Biochemist: How does a binder grip helices and a loop where greasy patches sit among charged side chains and exposed backbone? That is the problem posed by this site on a mobilization protein from Solidesulfovibrio, and our binder is a nanobody.

The target sequence: MTTPARIDRLKAKKEEIEKQLAELEAREKSKARKEDNRLKVLIGAGILADAKIRPELAGEVQKILDRAITAKRDRDFLQEKGWLPRQPTTGNREEK

The starting nanobody: EVQLVESGGGLVQAGGSLRLSCVASGITARLINTAWYRQPPGNERDWVATIIFGEISYADSVKGRFTVSRDNAKNTLYLQMNSLEPEDTATYYCWDLARSIWGQGTLVTVSS

Folding the sequences together gives this model.
């Protein structure tokens, strides 16, 4: 085996190891994201289940959402779902 | 300014029925997440029923007798009250979650 051929084999091994490492890192990141999302869903589901029979708790959640949720896309969604009031400025000619 | 307007209260004999209505005055916004409360004379406001995420929940004291419904075309929330008892005597209030506002109330008096 020539020296150039040995170098090519080592480069192929390196590339395969880097690919395997990237795949493992992606799986770890995906697992962490899934666990974080599940936690958020469970906390939200628990609070909202109680809020359905305790409207004062629902009102407190509404205040938190109004303060904490700033992205327009997310605020528009909450307005559609009845958690935030519609903003007068979203329809310029309708503001008066 | 947004106001909730309740209507349909009155005097009724025990065993009778009434239907209350609630509509948001002066706006076209839908009532989506809402509740009914009542305040008996000399007492604190008590929760009656809730609509949140399309799910309706009732206080135990009214289950089977009261029914909440909503007419989206009319943007109106209803409370159908059947088999009324003297302890149902109260001012009934509508509540809107999105705006955190109450209406002025409508008086229901149930005589024995």
């Amino acid at each position: 085996m020539t020296t150039p051929a040995r170098i090519d084999r080592l480069k192929a091994k390196k590339e395969e190891i880097e690919k395997q490492l990237a795949e493992l890192e992606a799986r770890e990141k995906s697992k962490a994201r899934k666990e974080d999302n599940r936690l958020k869903v469970l906390i939200g589901a628990g609070i909202l289940a109680d809020a359905k029979i305790r409207p004062e708790l629902a009102g407190e959640v509404q205040k938190i959402l109004d303060r904490a949720i700033t992205a327009k896309r997310d605020r528009d969604f909450l307005q559609e779902k009845g958690w935030l009031p519609r903003q007068p400025t979203t329809g310029n000619r309708e503001e008066k | 300014e947004v106001q909730l307007v309740e209507s349909g209260g009155g005097l009724v004999q025990a065993g009778g029925s009434l239907r209350l209505s609630c509509v948001a005055s002066g706006i076209t916004a839908r009532l989506i997440n809402t509740a009914w409360y009542r305040q008996p004379p000399g007492n604190e406001r008590d929760w009656v029923a809730t609509i949140i995420f399309g799910e309706i929940s009732y206080a135990d004291s009214v289950k089977g007798r009261f029914t909440v419904s909503r007419d989206n075309a009319k943007n109106t929330l209803y409370l159908q009250m059947n088999s009324l008892e003297p302890e149902d005597t109260a001012t009934y209030y509508c509540w809107d979650l999105a705006r955190s506002i109450w209406g002025q109330g409508t008086l229901v008096t149930v005589s024995s």

Structural biologist: It has to cover the nonpolar surface while offering partners to the polar groups it buries. Every structure and outcome here is a model's prediction, not an experimental result. Numbering runs sequentially along each chain, with no antibody scheme. Each mutant is made from the current lead and compared with it.

Biochemist: Is A98V, in the binder's CDR3, something I'd regret ordering?

Structural biologist: Probably; predicted binding gets much worse. A98 lies against target G82 and L84, and its backbone hydrogen-bonds to Q62. With valine there is no reliable binding arrangement, which suggests little room for a branched side chain.

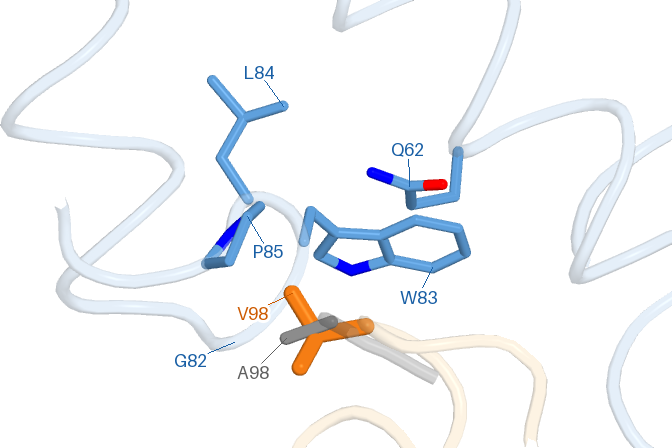
A98V near target Q62, G82 and L84, with the old side chain gray, the new one orange and target residues blue. Each close-up shows one of several predicted models, with close polar atoms joined by dashes; the description keeps to bonds found in a majority of the models.

Biochemist: Would N33V, in CDR1, outcompete the current lead?

Structural biologist: No, it is predicted to lose badly. N33 hydrogen-bonds to the backbone of target K81 and G82. Valine's side chain cannot do that, which may be why the mutant finds no convincing placement.

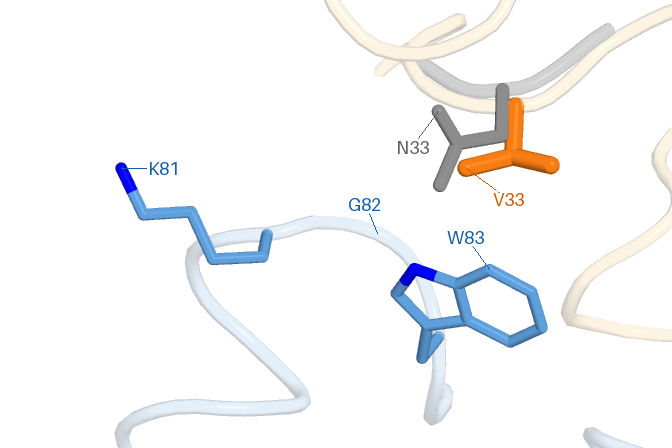
N33V laid onto the earlier design's pose, beside target K81 and G82.

Biochemist: Does W95F, in CDR3, strengthen binding?

Structural biologist: No, computed binding is far weaker. W95 rests on target P55 and G59, where a flat ring can lie close to the helix. Phenylalanine is aromatic too, but perhaps too small, and its complex is too uncertain to read.

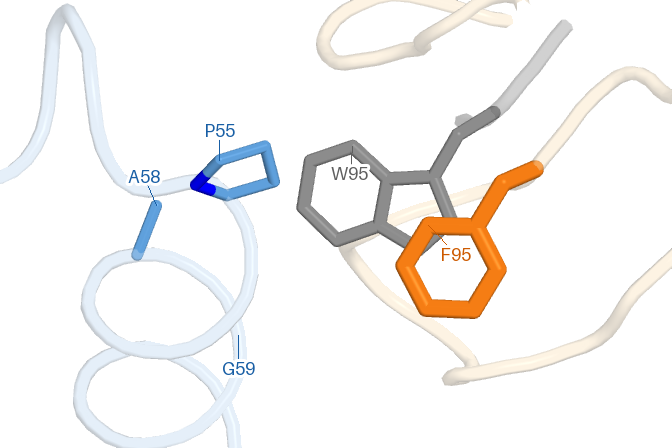
W95F beside target P55, A58 and G59.

Biochemist: Would I regret ordering W95Y?

Structural biologist: Probably; the predicted loss is again large, with no dependable pose. Tyrosine adds a hydroxyl but still lacks the indole's breadth, so aromaticity alone seems insufficient over target P55 and G59.

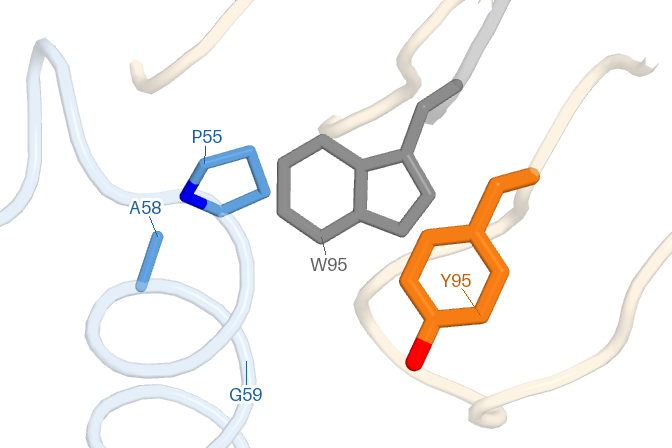
W95Y beside target P55, A58 and G59.

Biochemist: Would I52V, in CDR2, beat the current lead?

Structural biologist: No, it is expected to fall far behind. Binder I52 leans against target K52, whose long stem is hydrocarbon. Valine is just one carbon smaller, yet the model cannot place the mutant with confidence. The fit may be exacting, though that contact hardly explains so large a drop.

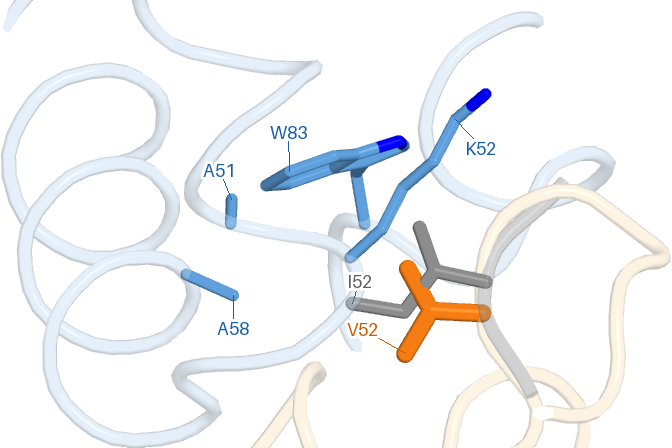
I52V among target A51, K52, A58 and W83.

Biochemist: Does A98L tighten the binding?

Structural biologist: No, modelled binding is much weaker, with no trustworthy complex. Leucine branches farther out than valine and still fails to replace alanine, so the trouble beside target G82 and L84 is probably bulk.

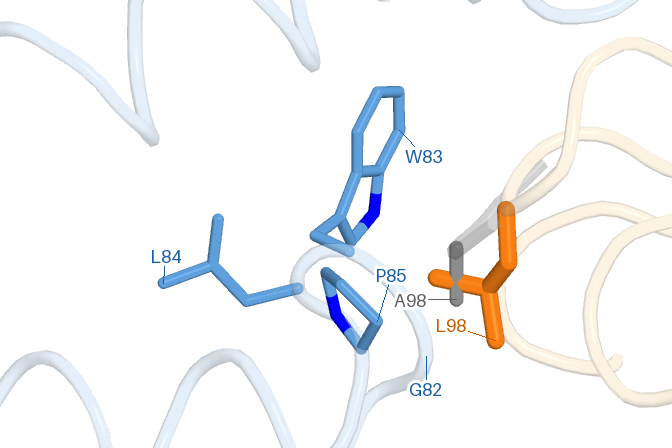
A98L near target G82, W83, L84 and P85.

Biochemist: Is I32A, in CDR1, an order I'd regret?

Structural biologist: Probably; predicted binding gets worse. I32 covers target K81 and G82, whereas alanine only grazes G82. Binder Y37 gains a hydrogen bond to target E56, but that apparently cannot repay the lost nonpolar contact.

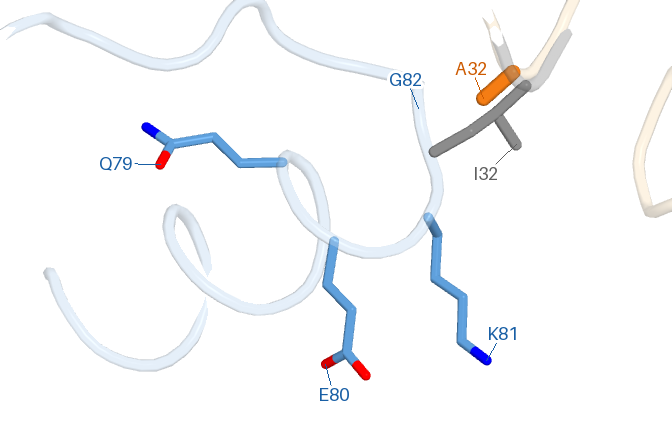
I32A near target K81 and G82.

Biochemist: Would L97R, in CDR3, win against the current lead?

Structural biologist: No, it should lose heavily, going by the prediction. L97 nestles among target A58, Q62 and W83, and the arginine mutant has no credible docking. Burying a charge in that largely nonpolar spot is likely costly.

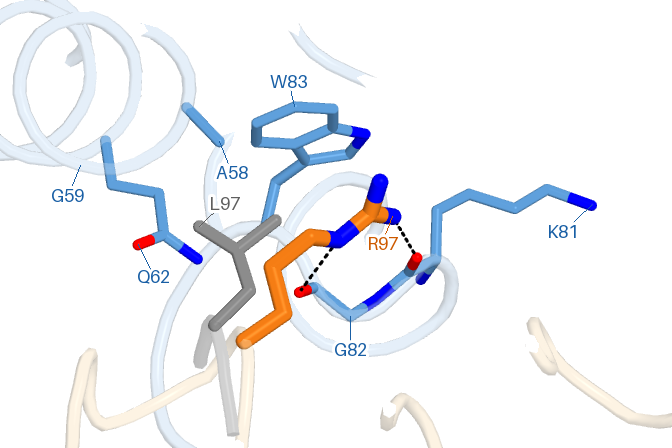
L97R among target A58, Q62 and W83.

Biochemist: Does W95M improve binding?

Structural biologist: No, predicted binding drops sharply and the pose is unresolved. Methionine is greasy and flexible, but presumably cannot reproduce tryptophan's rigid face against target P55 and G59.

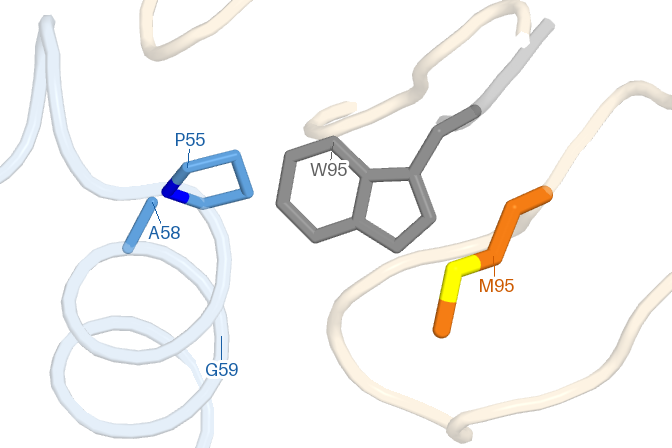
W95M beside target P55, A58 and G59.

Biochemist: And would I regret W95N?

Structural biologist: Probably; computed binding is worse, though less drastically than with the earlier replacements here. The nanobody adopts a different pose, in which N95 has no consistent contact with the target. The milder loss therefore says little about asparagine suiting P55 and G59.

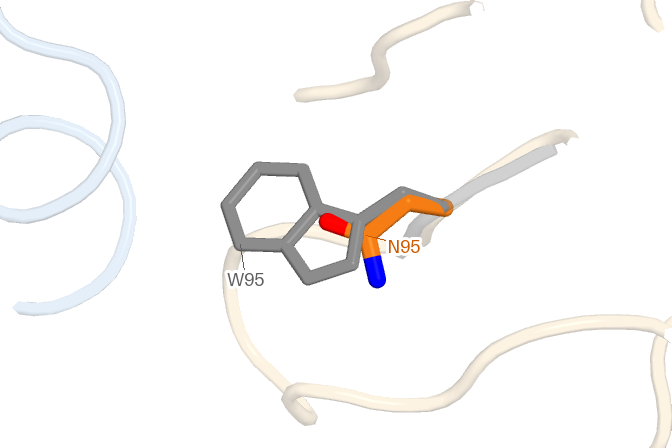
W95N with the old binder laid onto the new pose, and no target residue close enough to draw.

Biochemist: Could I52Q outcompete the current lead?

Structural biologist: No, it is predicted to trail by a long way, with no settled placement. A polar amide replaces the hydrocarbon that meets target K52. Taken with valine, this suggests that both isoleucine's size and its nonpolar character matter.

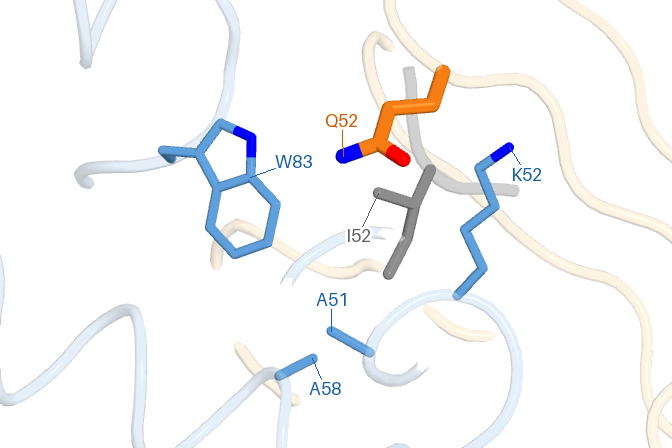
I52Q among target A51, K52, A58 and W83.

Biochemist: Does F53Y, in CDR2, strengthen binding?

Structural biologist: Yes, predicted binding improves, and this mutant becomes the current lead. F53 touches target L48 and W83; tyrosine keeps L48 and trades W83 for K52. A polar tip may suit the lysine's surroundings, although no new hydrogen bond appears.

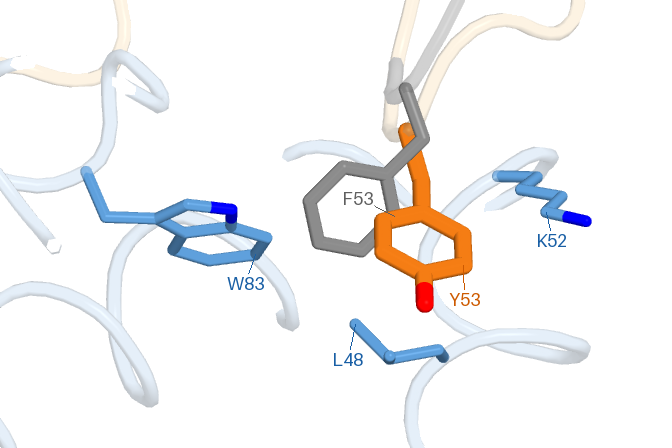
F53Y near target L48, K52 and W83.

Biochemist: With Y53 in place, is E55R, also in CDR2, something I'd regret?

Structural biologist: Probably; expected binding gets much worse. Binder E55 forms a salt bridge with target K52. Arginine still touches that lysine but sets positive against positive, a likely cause of the loss. A new hydrogen bond from binder S100 to target Q62 does not rescue it.

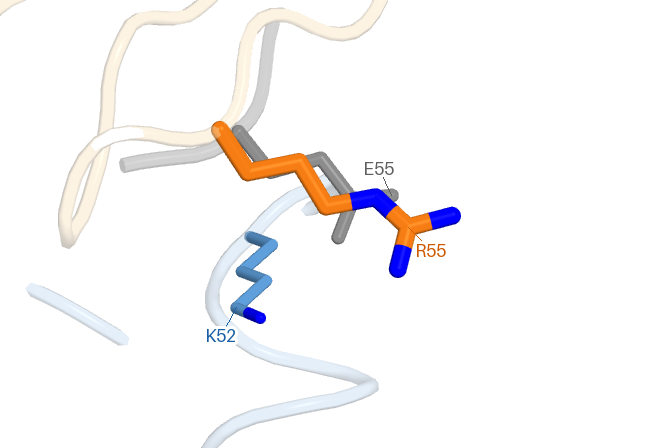
E55R beside target K52.

Biochemist: Would A98H displace the current lead?

Structural biologist: No, it is modelled as far weaker, without a believable pose. Histidine offers polarity, but like valine and leucine it outsizes alanine, again pointing to tight space against the target's loop.

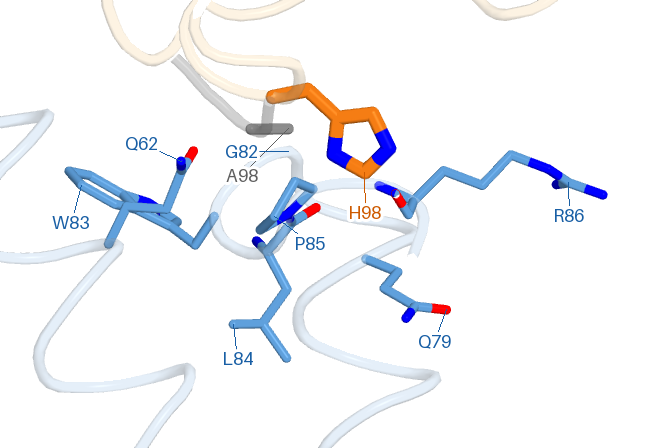
A98H near target Q62, G82, W83 and L84.

Biochemist: Does Y53Q make binding stronger?

Structural biologist: No, predicted binding stays about the same, so we keep tyrosine. Glutamine gives up target L48 and K52 and merely brushes K81 and W83. The ring thus seems dispensable. Perhaps the polarity shared by tyrosine and glutamine matters more, but the contacts do not settle it.

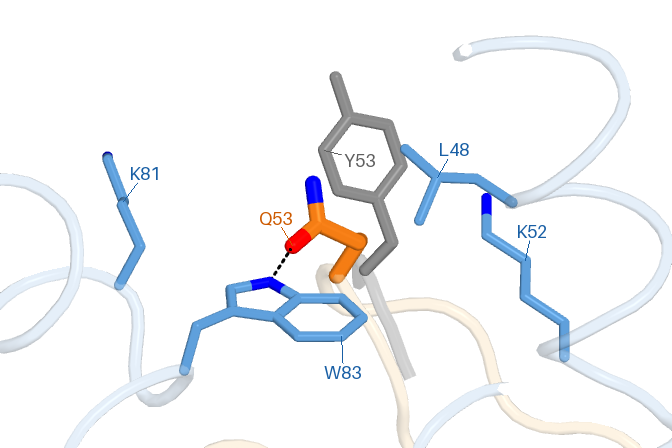
Y53Q near target L48, K52, K81 and W83.

Biochemist: Would I be sorry to order E55Y?

Structural biologist: Probably; computed binding falls steeply. Tyrosine lies against target K52 without a salt bridge, and binder I52 and Y53 both lose that lysine, while binder A35 gains target P55. Since a neutral replacement suffers as well as a positive one, the negative charge itself seems important.

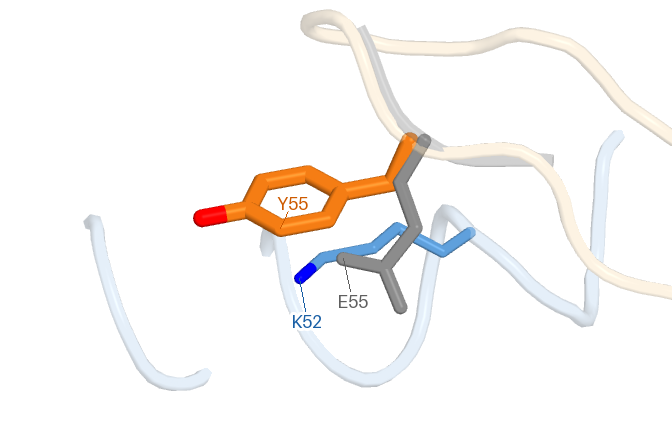
E55Y beside target K52.

Biochemist: Would R99T, in CDR3, outcompete the current lead?

Structural biologist: Yes, plausibly; it is predicted to bind better and becomes the current lead. Both side chains touch target P85, so the gains lie elsewhere. Binder R30 now hydrogen-bonds to the backbone of target Q79, and binder I52 and A98 reach target W83. Removing a long, positive side chain near target R86 may let the nanobody settle closer.

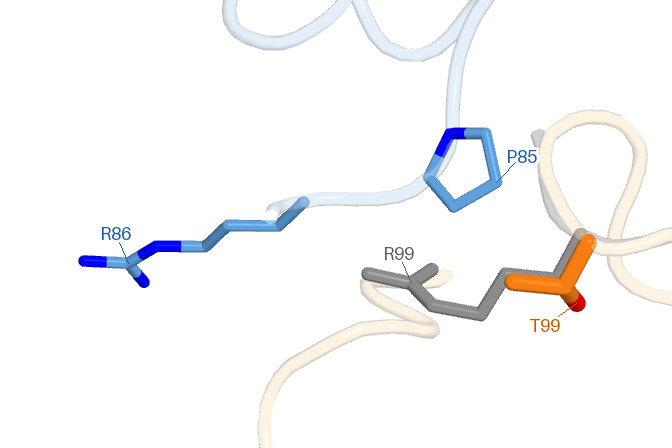
R99T near target P85 and R86.

Biochemist: Does L97V strengthen binding from there?

Structural biologist: No, modelled binding is about level, and leucine stays. Valine retains target A58, Q62 and W83, while binder N33 picks up W83 and binder I52 picks up A51. This spot apparently accepts a smaller hydrophobic residue, though it rejects arginine.

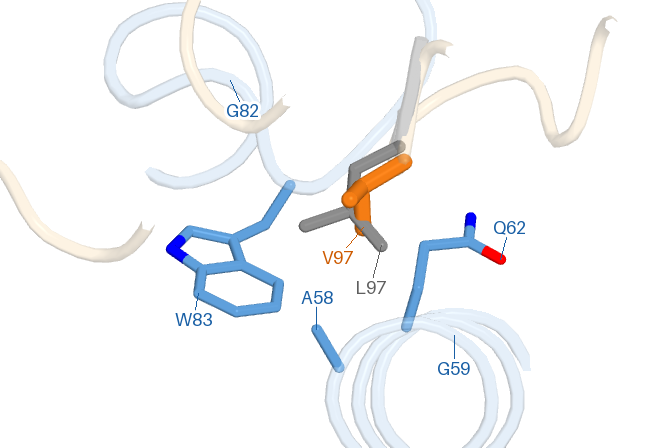
L97V among target A58, Q62 and W83.

Biochemist: Is R30K, in CDR1, something I'd regret ordering?

Structural biologist: Not really; predicted binding is essentially unchanged, and arginine stays. Lysine still touches target R86 and loses the hydrogen bond to the Q79 backbone, but also avoids arginine's close approach of like charges with R86. Those effects may cancel. Binder I52 also gains contact with target P55.

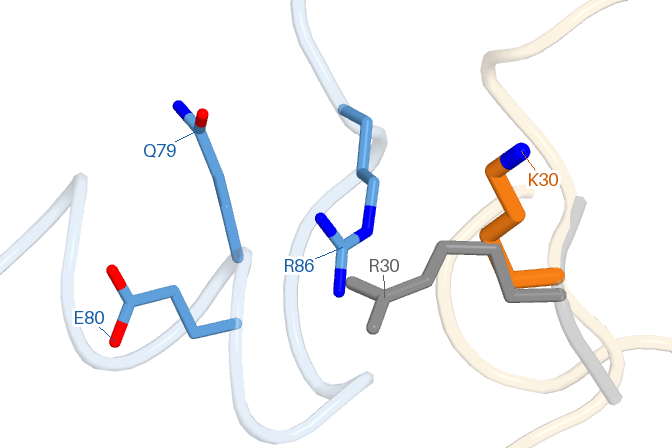
R30K near target Q79, E80 and R86.

Biochemist: Which design comes out best overall?

Structural biologist: The one carrying F53Y and R99T. It is predicted to bind far better than the start, although its modelled interface is only moderately confident.

Its sequence: EVQLVESGGGLVQAGGSLRLSCVASGITARLINTAWYRQPPGNERDWVATIIYGEISYADSVKGRFTVSRDNAKNTLYLQMNSLEPEDTATYYCWDLATSIWGQGTLVTVSS

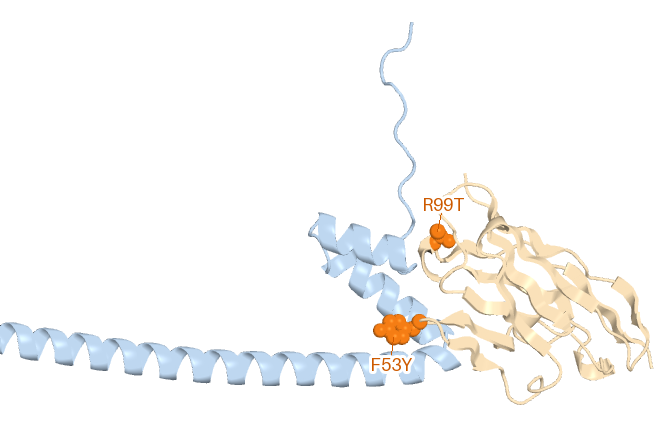
The final complex, with the target pale blue, the binder pale orange and the side chains that differ from the start as orange spheres.

Biochemist: So what does this target want from a binder?

Structural biologist: The predictions favor well-fitted nonpolar side chains with a few precise polar partners. On the binder, that means tryptophan at 95 over target P55 and G59, leucine or valine at 97 against A58 and W83, and isoleucines at 32 and 52. Target K52 is best met by the negative charge of binder E55, and the backbone of target K81 and G82 by the amide of binder N33. Framework residues Y37 and W47 also flank target P55, though no substitution tests them.

Binder position 98 does best as alanine, and 99 prefers threonine to arginine. There is more freedom at 53, where tyrosine or glutamine serves, and at 30, which takes arginine or lysine. The predictions argue against enlarging 98, replacing W95, trimming either isoleucine, making 52 polar, putting a positive charge at 97, or giving up the hydrogen bonds of N33 or the salt bridge of E55.